Substitutions in a nanobody directed at an MmcQ/YjbR family protein

The starting design was a 122-residue nanobody (VHH) that sat, mainly through CDR3, against strands and adjoining loops of an MmcQ/YjbR family DNA-binding protein from Amycolatopsis suaedae.

Target: MPTIDDVRDLSLALPDTTEGTHFRMPSFEVGGKHFAVVQKGKNRVLLYLAESDGRSAIAKDPQAVSESIRRDKWEGVWVDLSSVKAPTLKKLVTLAHKTKSG

Starting design: QVQLQESGGGLVQAGGSLRLSCAASGTFSRIYYMGWYRQAPGKERELVASIEIGKPPKYADSVKGRFTISRDNAKNTVYLQMNSLKPEDTAVYYCAVEVLLFDDPDYPYDYWGQGTQVTVSS

All structures and effects came from comparing computed models of the complex, and none was measured. Numbering is sequential along each chain and follows no antibody scheme.

Binder Glu98 formed salt bridges with target Arg70 and Arg71, and binder Tyr33, Glu52 and Asp110 also met the latter arginine. Framework Arg45 and Trp112 engaged the neighbouring target Asp72. Binder Tyr32 and Pro108 rested on target Phe23, binder Tyr107 lay against target Met25 and Trp78, and binder Asp104 reached target Gln39 and Lys42. Each mutant was made from, and compared with, the running best, initially this design.

(1) The Glu98Asp + Leu100Pro + Pro108Leu mutant's engagement with the target was predicted to fade sharply. The substitutions shortened the acid that bridged target Arg70 and Arg71, replaced the proline on target Phe23, and put a proline at a position with no stable contact. The mutant could not be placed reliably, so its new contacts were unknown and no single substitution could be blamed.

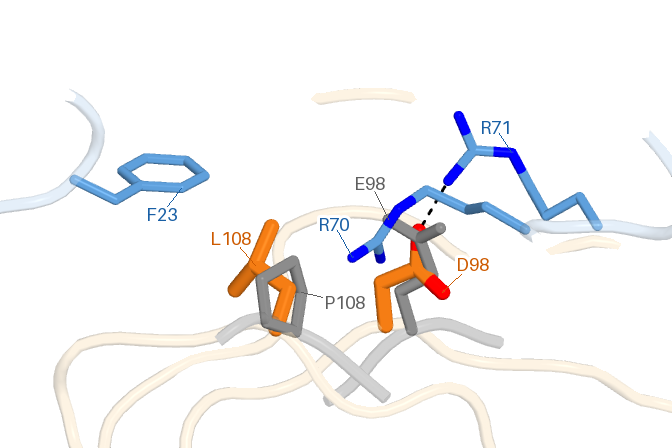
Glu98Asp + Pro108Leu near target Phe23, Arg70 and Arg71, with old side chains gray, new ones orange and target residues blue. Here and below, any dashes link polar atoms that lie close in one sampled model; the description keeps to bonds found in a majority of the models.

(2) The Pro108Leu mutant was dropped, as it was modelled to bind far worse. Proline had lain against target Phe23, and with leucine no dependable binding mode emerged. Because proline restricts the backbone, it may have helped hold CDR3 in shape in the starting sequence.

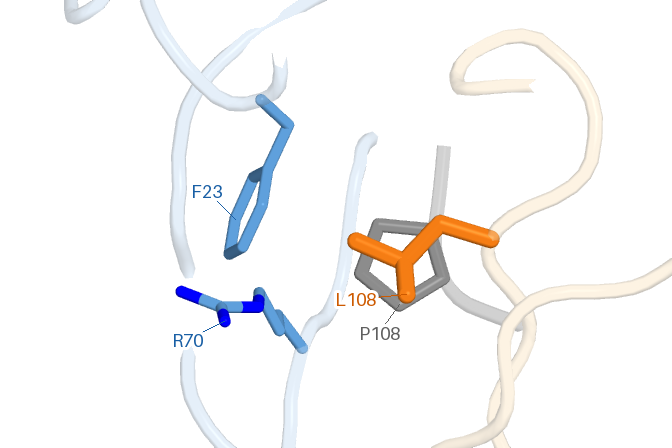
Pro108Leu beside target Phe23 and Arg70.

(3) Tyr32Phe + Pro105Tyr + Tyr107Pro against the running best was roughly a tie in predicted binding. Binder Phe32 kept the contact with target Phe23. Tyr105, replacing a proline that only grazed target Arg24, settled against that arginine and made a main-chain hydrogen bond with target Phe23. Binder Pro107 still covered target Met25 and Trp78 but lost the tyrosine's hydrogen bonds to target Ser68 and Glu75, while binder Asp104 moved its salt bridge from target Lys42 to Arg24. Gains and losses apparently cancelled, and the starting design was retained.

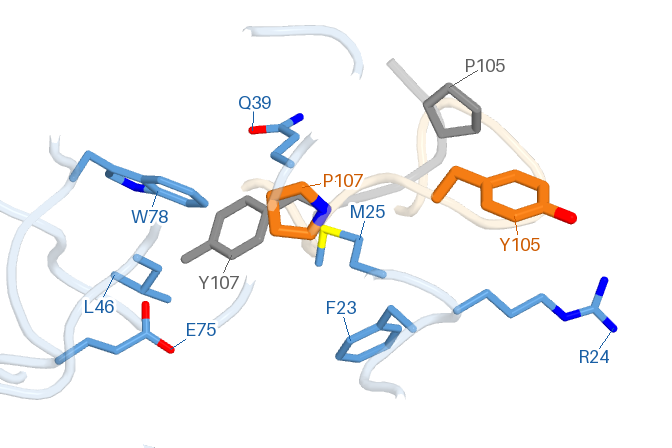
Pro105Tyr + Tyr107Pro among target Phe23, Arg24, Met25, Gln39 and Trp78.

(4) For Tyr33Ile + Asp104Ser + Tyr107Trp, the predicted outcome was a large loss of affinity. The binder gave up an aromatic ring on target Arg71, the charge paired with target Lys42, and the tyrosine that hydrogen-bonded to target Ser68 and Glu75. Three parts of the interface were disturbed at once, and no trustworthy complex remained to show which mattered most.

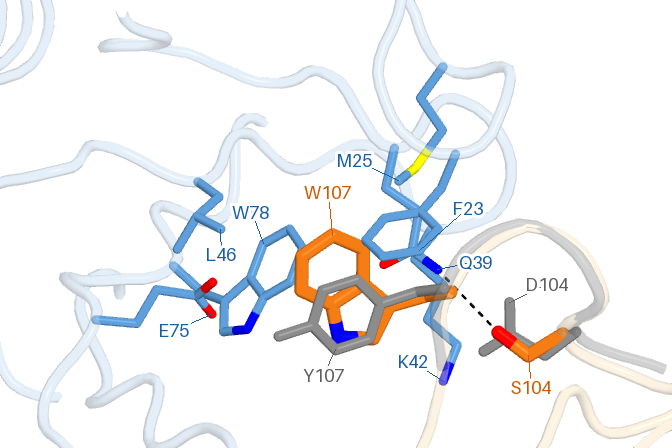
Asp104Ser + Tyr107Trp with target Met25, Gln39, Lys42, Glu75 and Trp78.

(5) Following Tyr32Glu + Asp106Trp + Pro108Tyr, computed binding was greatly reduced. Both binder residues on target Phe23 were changed, one to a charged side chain, and the small acid on target Met25 became a bulky indole. Poorer cover of the phenyl ring or crowding were plausible causes, although the mutant's position was uncertain.

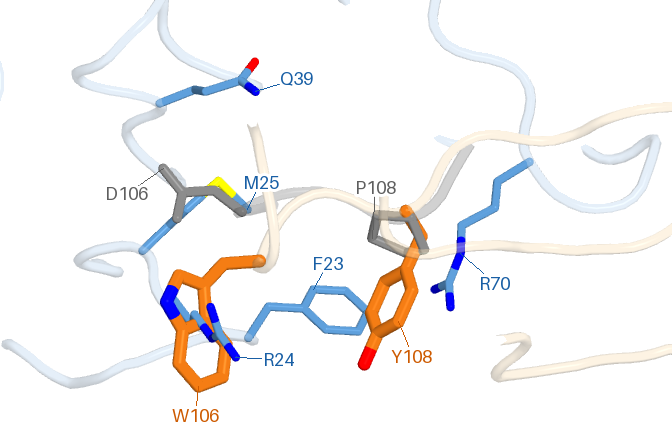
Asp106Trp + Pro108Tyr, overlaid on the earlier design's pose, near target Phe23, Arg24, Met25 and Arg70.

(6) The Glu98Asp + Pro108Leu + Asp110Glu mutant's engagement was predicted to intensify, and it became the running best. Binder Asp110 had only hydrogen-bonded to the backbone of target Arg71. The longer Glu110 kept that bond, lay along target Arg70 and Arg71, and added a salt bridge to the latter. Binder Asp98 retained both salt bridges, and Leu108 contacted target Phe23 while its backbone hydrogen-bonded to target Arg70. Binder Tyr37 and Leu100 joined the interface, whereas binder Glu52 and Asp104 lost their salt bridges. Since Pro108Leu alone had been very costly, the altered acids apparently accommodated it.

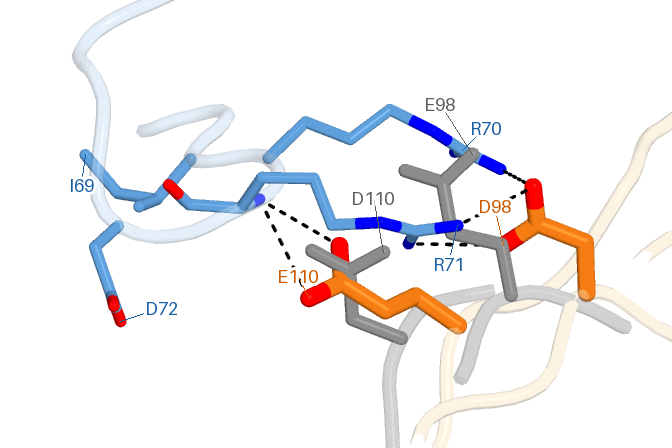
Glu98Asp + Asp110Glu against target Ile69, Arg70, Arg71 and Asp72.

(7) The Asp98Leu + Asp104Leu mutant was discarded, being expected to bind much more weakly. Leucine could reproduce neither the salt bridges from binder Asp98 to target Arg70 and Arg71 nor the hydrogen bond from binder Asp104 to target Gln39. No reliable arrangement was found, probably because nonpolar side chains suited these polar, positively charged surfaces poorly.

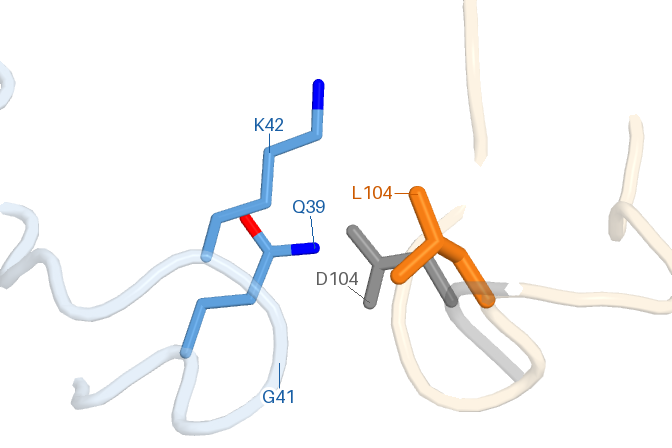
Asp104Leu next to target Gln39, Gly41 and Lys42.

(8) Tyr107Trp against the running best gave a large predicted advantage to the running best. The tyrosine had fitted against target Met25, Gln39 and Trp78 and, in this background, hydrogen-bonded to target Arg70. Tryptophan is larger and lacks the hydroxyl, either of which might explain why the mutant had no well-defined placement.

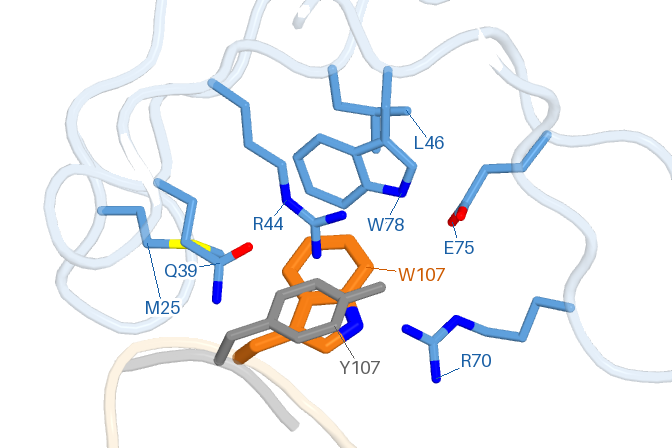
Tyr107Trp among target Met25, Gln39, Arg70, Glu75 and Trp78.

(9) For Leu100Pro, the predicted outcome was a gain of affinity, and the substitution was carried forward. Proline touched target Phe23 as leucine had. Binder Tyr32 gained a hydrogen bond to target Arg24, and binder Tyr37 lost one to target Arg71. This exchange did not clearly explain the gain, which may have come from a stiffer CDR3. The new running best differed from mutant 1 only by Asp110Glu, showing how much the longer acid mattered in this background.

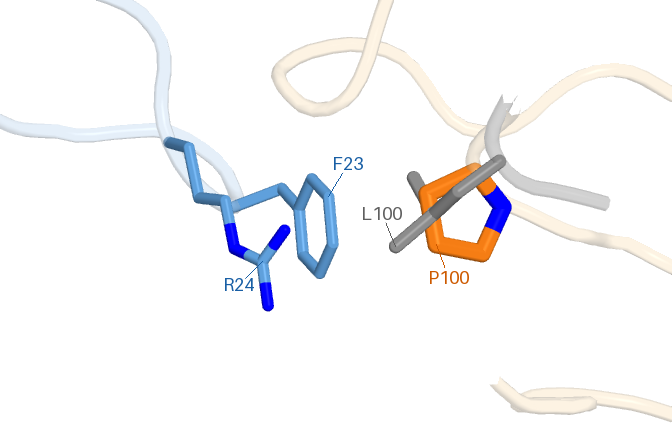
Leu100Pro beside target Phe23 and Arg24.

(10) Following Asp98Leu + Pro100Tyr + Asp106Trp, modelled binding fell steeply. The mutant lost the acid paired with target Arg70 and Arg71, the proline on target Phe23, and an aspartate that by then lay against target Arg24. Its own contacts could not be established. Removing negative charge opposite arginines was a likely contributor, but could not be separated from the added bulk.

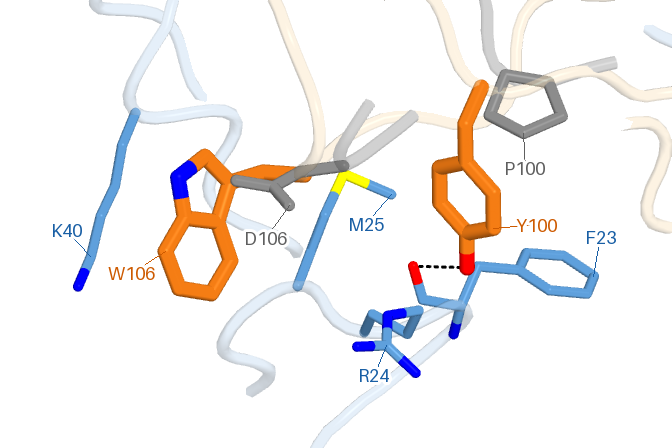
Pro100Tyr + Asp106Trp with target Phe23, Arg24, Met25 and Lys40.

(11) The Asp104Tyr + Glu110Tyr mutant's engagement was expected to weaken greatly. Binder Asp104 had hydrogen-bonded to target Gln39, and binder Glu110 had held target Arg71 by both backbone and side chain. Tyrosine can stack on arginine but cannot supply a salt bridge, which may be part of why no credible complex was obtained.

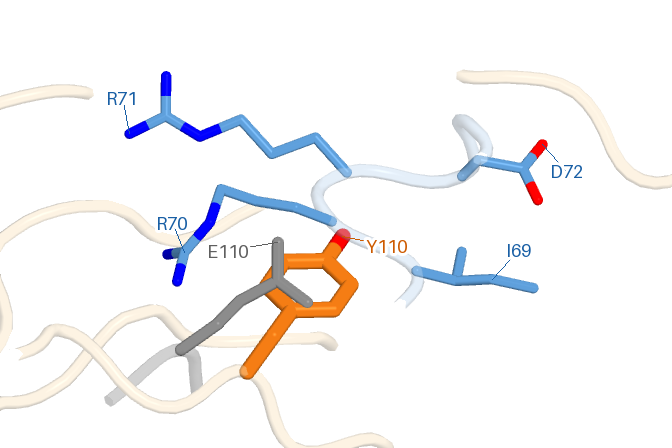
Glu110Tyr against target Ile69, Arg70, Arg71 and Asp72.

(12) The Tyr32Lys mutant was rejected, with far poorer computed binding. The tyrosine had served two target residues, resting on Phe23 and hydrogen-bonding to Arg24. Lysine removed the ring and would have brought a positive charge close to that arginine. Both effects were plausibly harmful, though the bound geometry was unresolved.

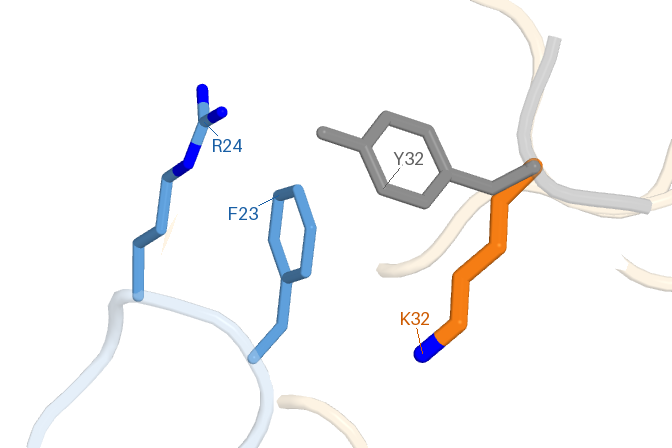
Tyr32Lys, overlaid on the earlier design's pose, near target Phe23 and Arg24.

(13) Asp98Glu + Asp106Pro against the running best left the running best far ahead in predicted binding. Locally little was lost, since Glu98 still bridged target Arg70 and Arg71 and Pro106 still met target Arg24. Binder Glu52 even regained its salt bridge with target Arg71. However, binder Tyr32 and Pro100 both left target Phe23, and the tyrosine's hydrogen bond to target Arg24 disappeared. Either substitution may have shifted the binder, and extra contact at the arginine pair apparently could not compensate.

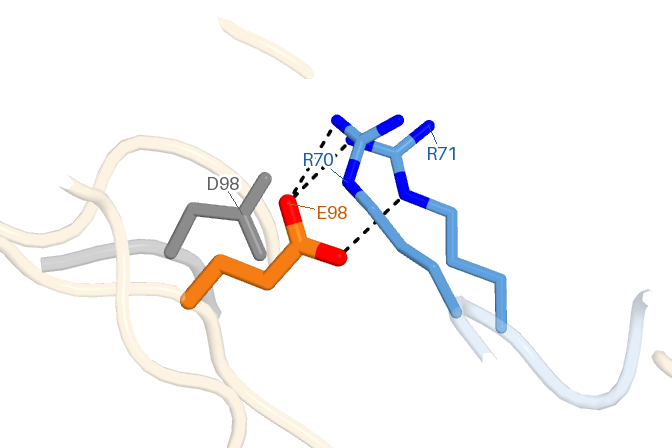
Asp98Glu facing target Arg70 and Arg71.

(14) For Tyr33Asn + Asp104Ser + Tyr109Leu, the prediction was a severe loss of affinity. Binder Tyr33 had leaned on target Arg71, while binder Asp104 and Tyr109 had both hydrogen-bonded to target Gln39. The smaller replacements may have left both target residues poorly supported, but the model was too uncertain to confirm this.

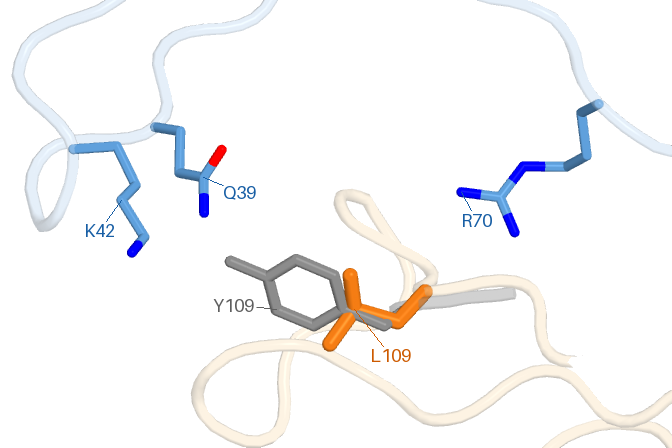
Tyr109Leu, overlaid on the earlier design's pose, with target Gln39, Lys42 and Arg70.

(15) Following Leu108Met, predicted binding was much reduced. Leucine had contacted target Phe23, with its backbone bonded to target Arg70. Methionine is also hydrophobic and offers the same backbone, yet the mutant found no settled position. The contacts did not explain so large an effect, though leucine's branched, less flexible shape may have mattered.

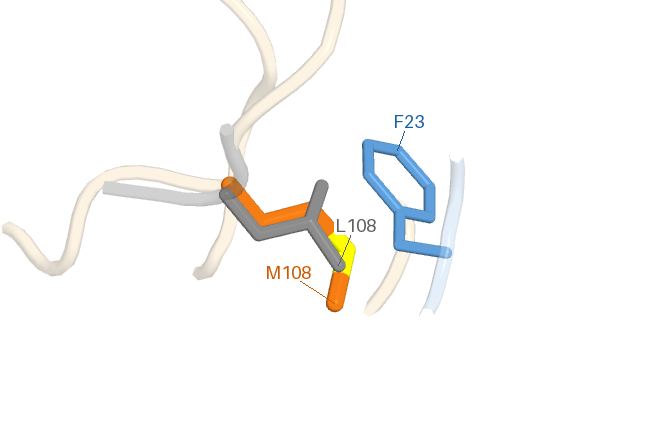
Leu108Met beside target Phe23.

(16) The Pro57Ile + Asp104Glu mutant's engagement was computed to strengthen, and both substitutions entered the running best. Binder position 57, in CDR2, had no lasting target contact before or after. Glu104 lay against target Lys42 in place of the aspartate's hydrogen bond to target Gln39, and binder Asp106 eased away from target Arg24. A longer acid may have suited the lysine's surroundings, but no salt bridge appeared, and neither substitution could be credited alone.

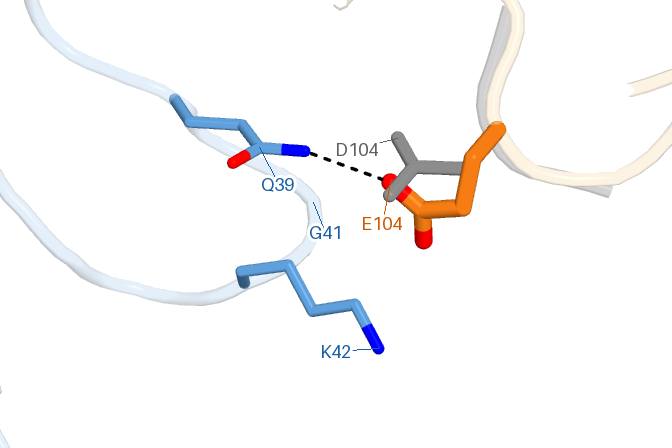
Asp104Glu next to target Gln39, Gly41 and Lys42.

(17) The Pro100Asp mutant was set aside, as it was predicted to bind far worse. Aspartate formed a new salt bridge with target Arg24, but the proline's contact with target Phe23 was lost, as was the salt bridge between binder Glu110 and target Arg71. Nonpolar contact and loop shape therefore seemed worth more here than another charge pair.

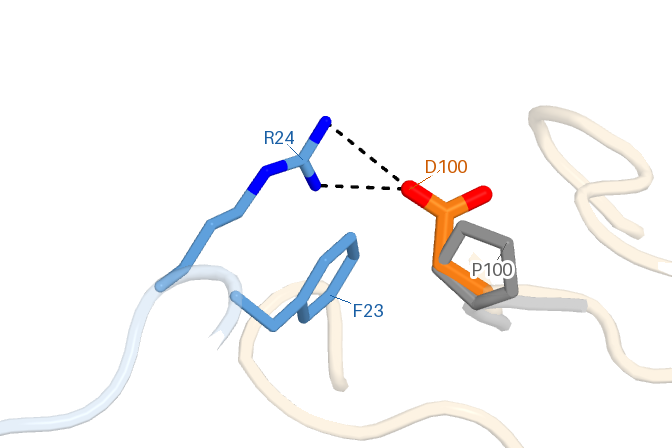
Pro100Asp with target Phe23 and Arg24.

(18) For Asp106Gln + Leu108Trp + Tyr109Glu, the computed outcome was a large drop in affinity. Binder Asp106 had only brushed the target, whereas binder Leu108 sat on target Phe23 and binder Tyr109 hydrogen-bonded to target Gln39. The new contacts could not be assigned. Tryptophan at a position that had not tolerated methionine was a reasonable suspect, but was not tested alone.

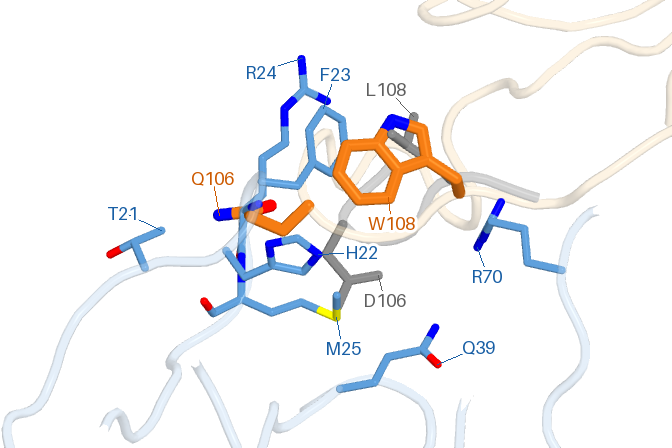
Asp106Gln + Leu108Trp, overlaid on the earlier design's pose, near target Phe23, Arg24, Met25, Gln39 and Arg70.

(19) Following Asp98Tyr, expected binding was drastically reduced. A bulky neutral ring replaced the carboxylate that paired with target Arg70 and Arg71, and the binder could no longer be positioned with any certainty. Together with the Asp98Leu mutants, this single substitution suggested that the site needed a compact, negatively charged side chain.

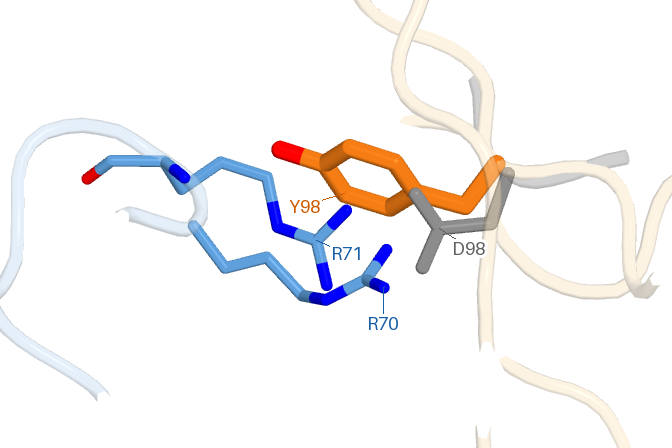
Asp98Tyr, overlaid on the earlier design's pose, facing target Arg70 and Arg71.

The best design overall was mutant 16, which carried Pro57Ile + Glu98Asp + Leu100Pro + Asp104Glu + Pro108Leu + Asp110Glu. It was predicted to bind far better than the starting design, and its interface was modelled with confidence.

Final design: QVQLQESGGGLVQAGGSLRLSCAASGTFSRIYYMGWYRQAPGKERELVASIEIGKPIKYADSVKGRFTISRDNAKNTVYLQMNSLKPEDTAVYYCAVDVPLFDEPDYLYEYWGQGTQVTVSS

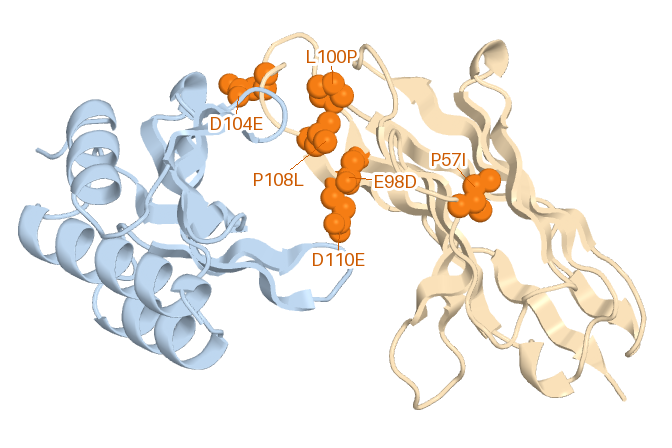
The final complex, with the target pale blue, the binder pale orange and side chains that differ from the start as orange spheres.

The predictions favored a binder that held the target's Arg70 and Arg71 and its Phe23 at the same time. The arginines were best served by aspartate at binder position 98 and glutamate at 110, with binder Tyr33, Tyr37 and Trp112 around target Arg71 and binder Arg45 paired with target Asp72. Target Phe23 was best covered by an aromatic ring at binder position 32, proline at 100 and leucine at 108, the last two being favored together only with Glu110 present. Binder Tyr107 on target Met25 and Trp78, Tyr109 at target Gln39 and Glu104 beside target Lys42 completed the preferred interface.

The predictions argued against neutral replacements for the acids facing the arginine pair, against charged side chains at binder positions 32 and 100, and against gaining a salt bridge at the expense of contact with target Phe23. They also disfavored tryptophan at binder position 107 and methionine at 108, where keeping the chemical class of the side chain was not enough.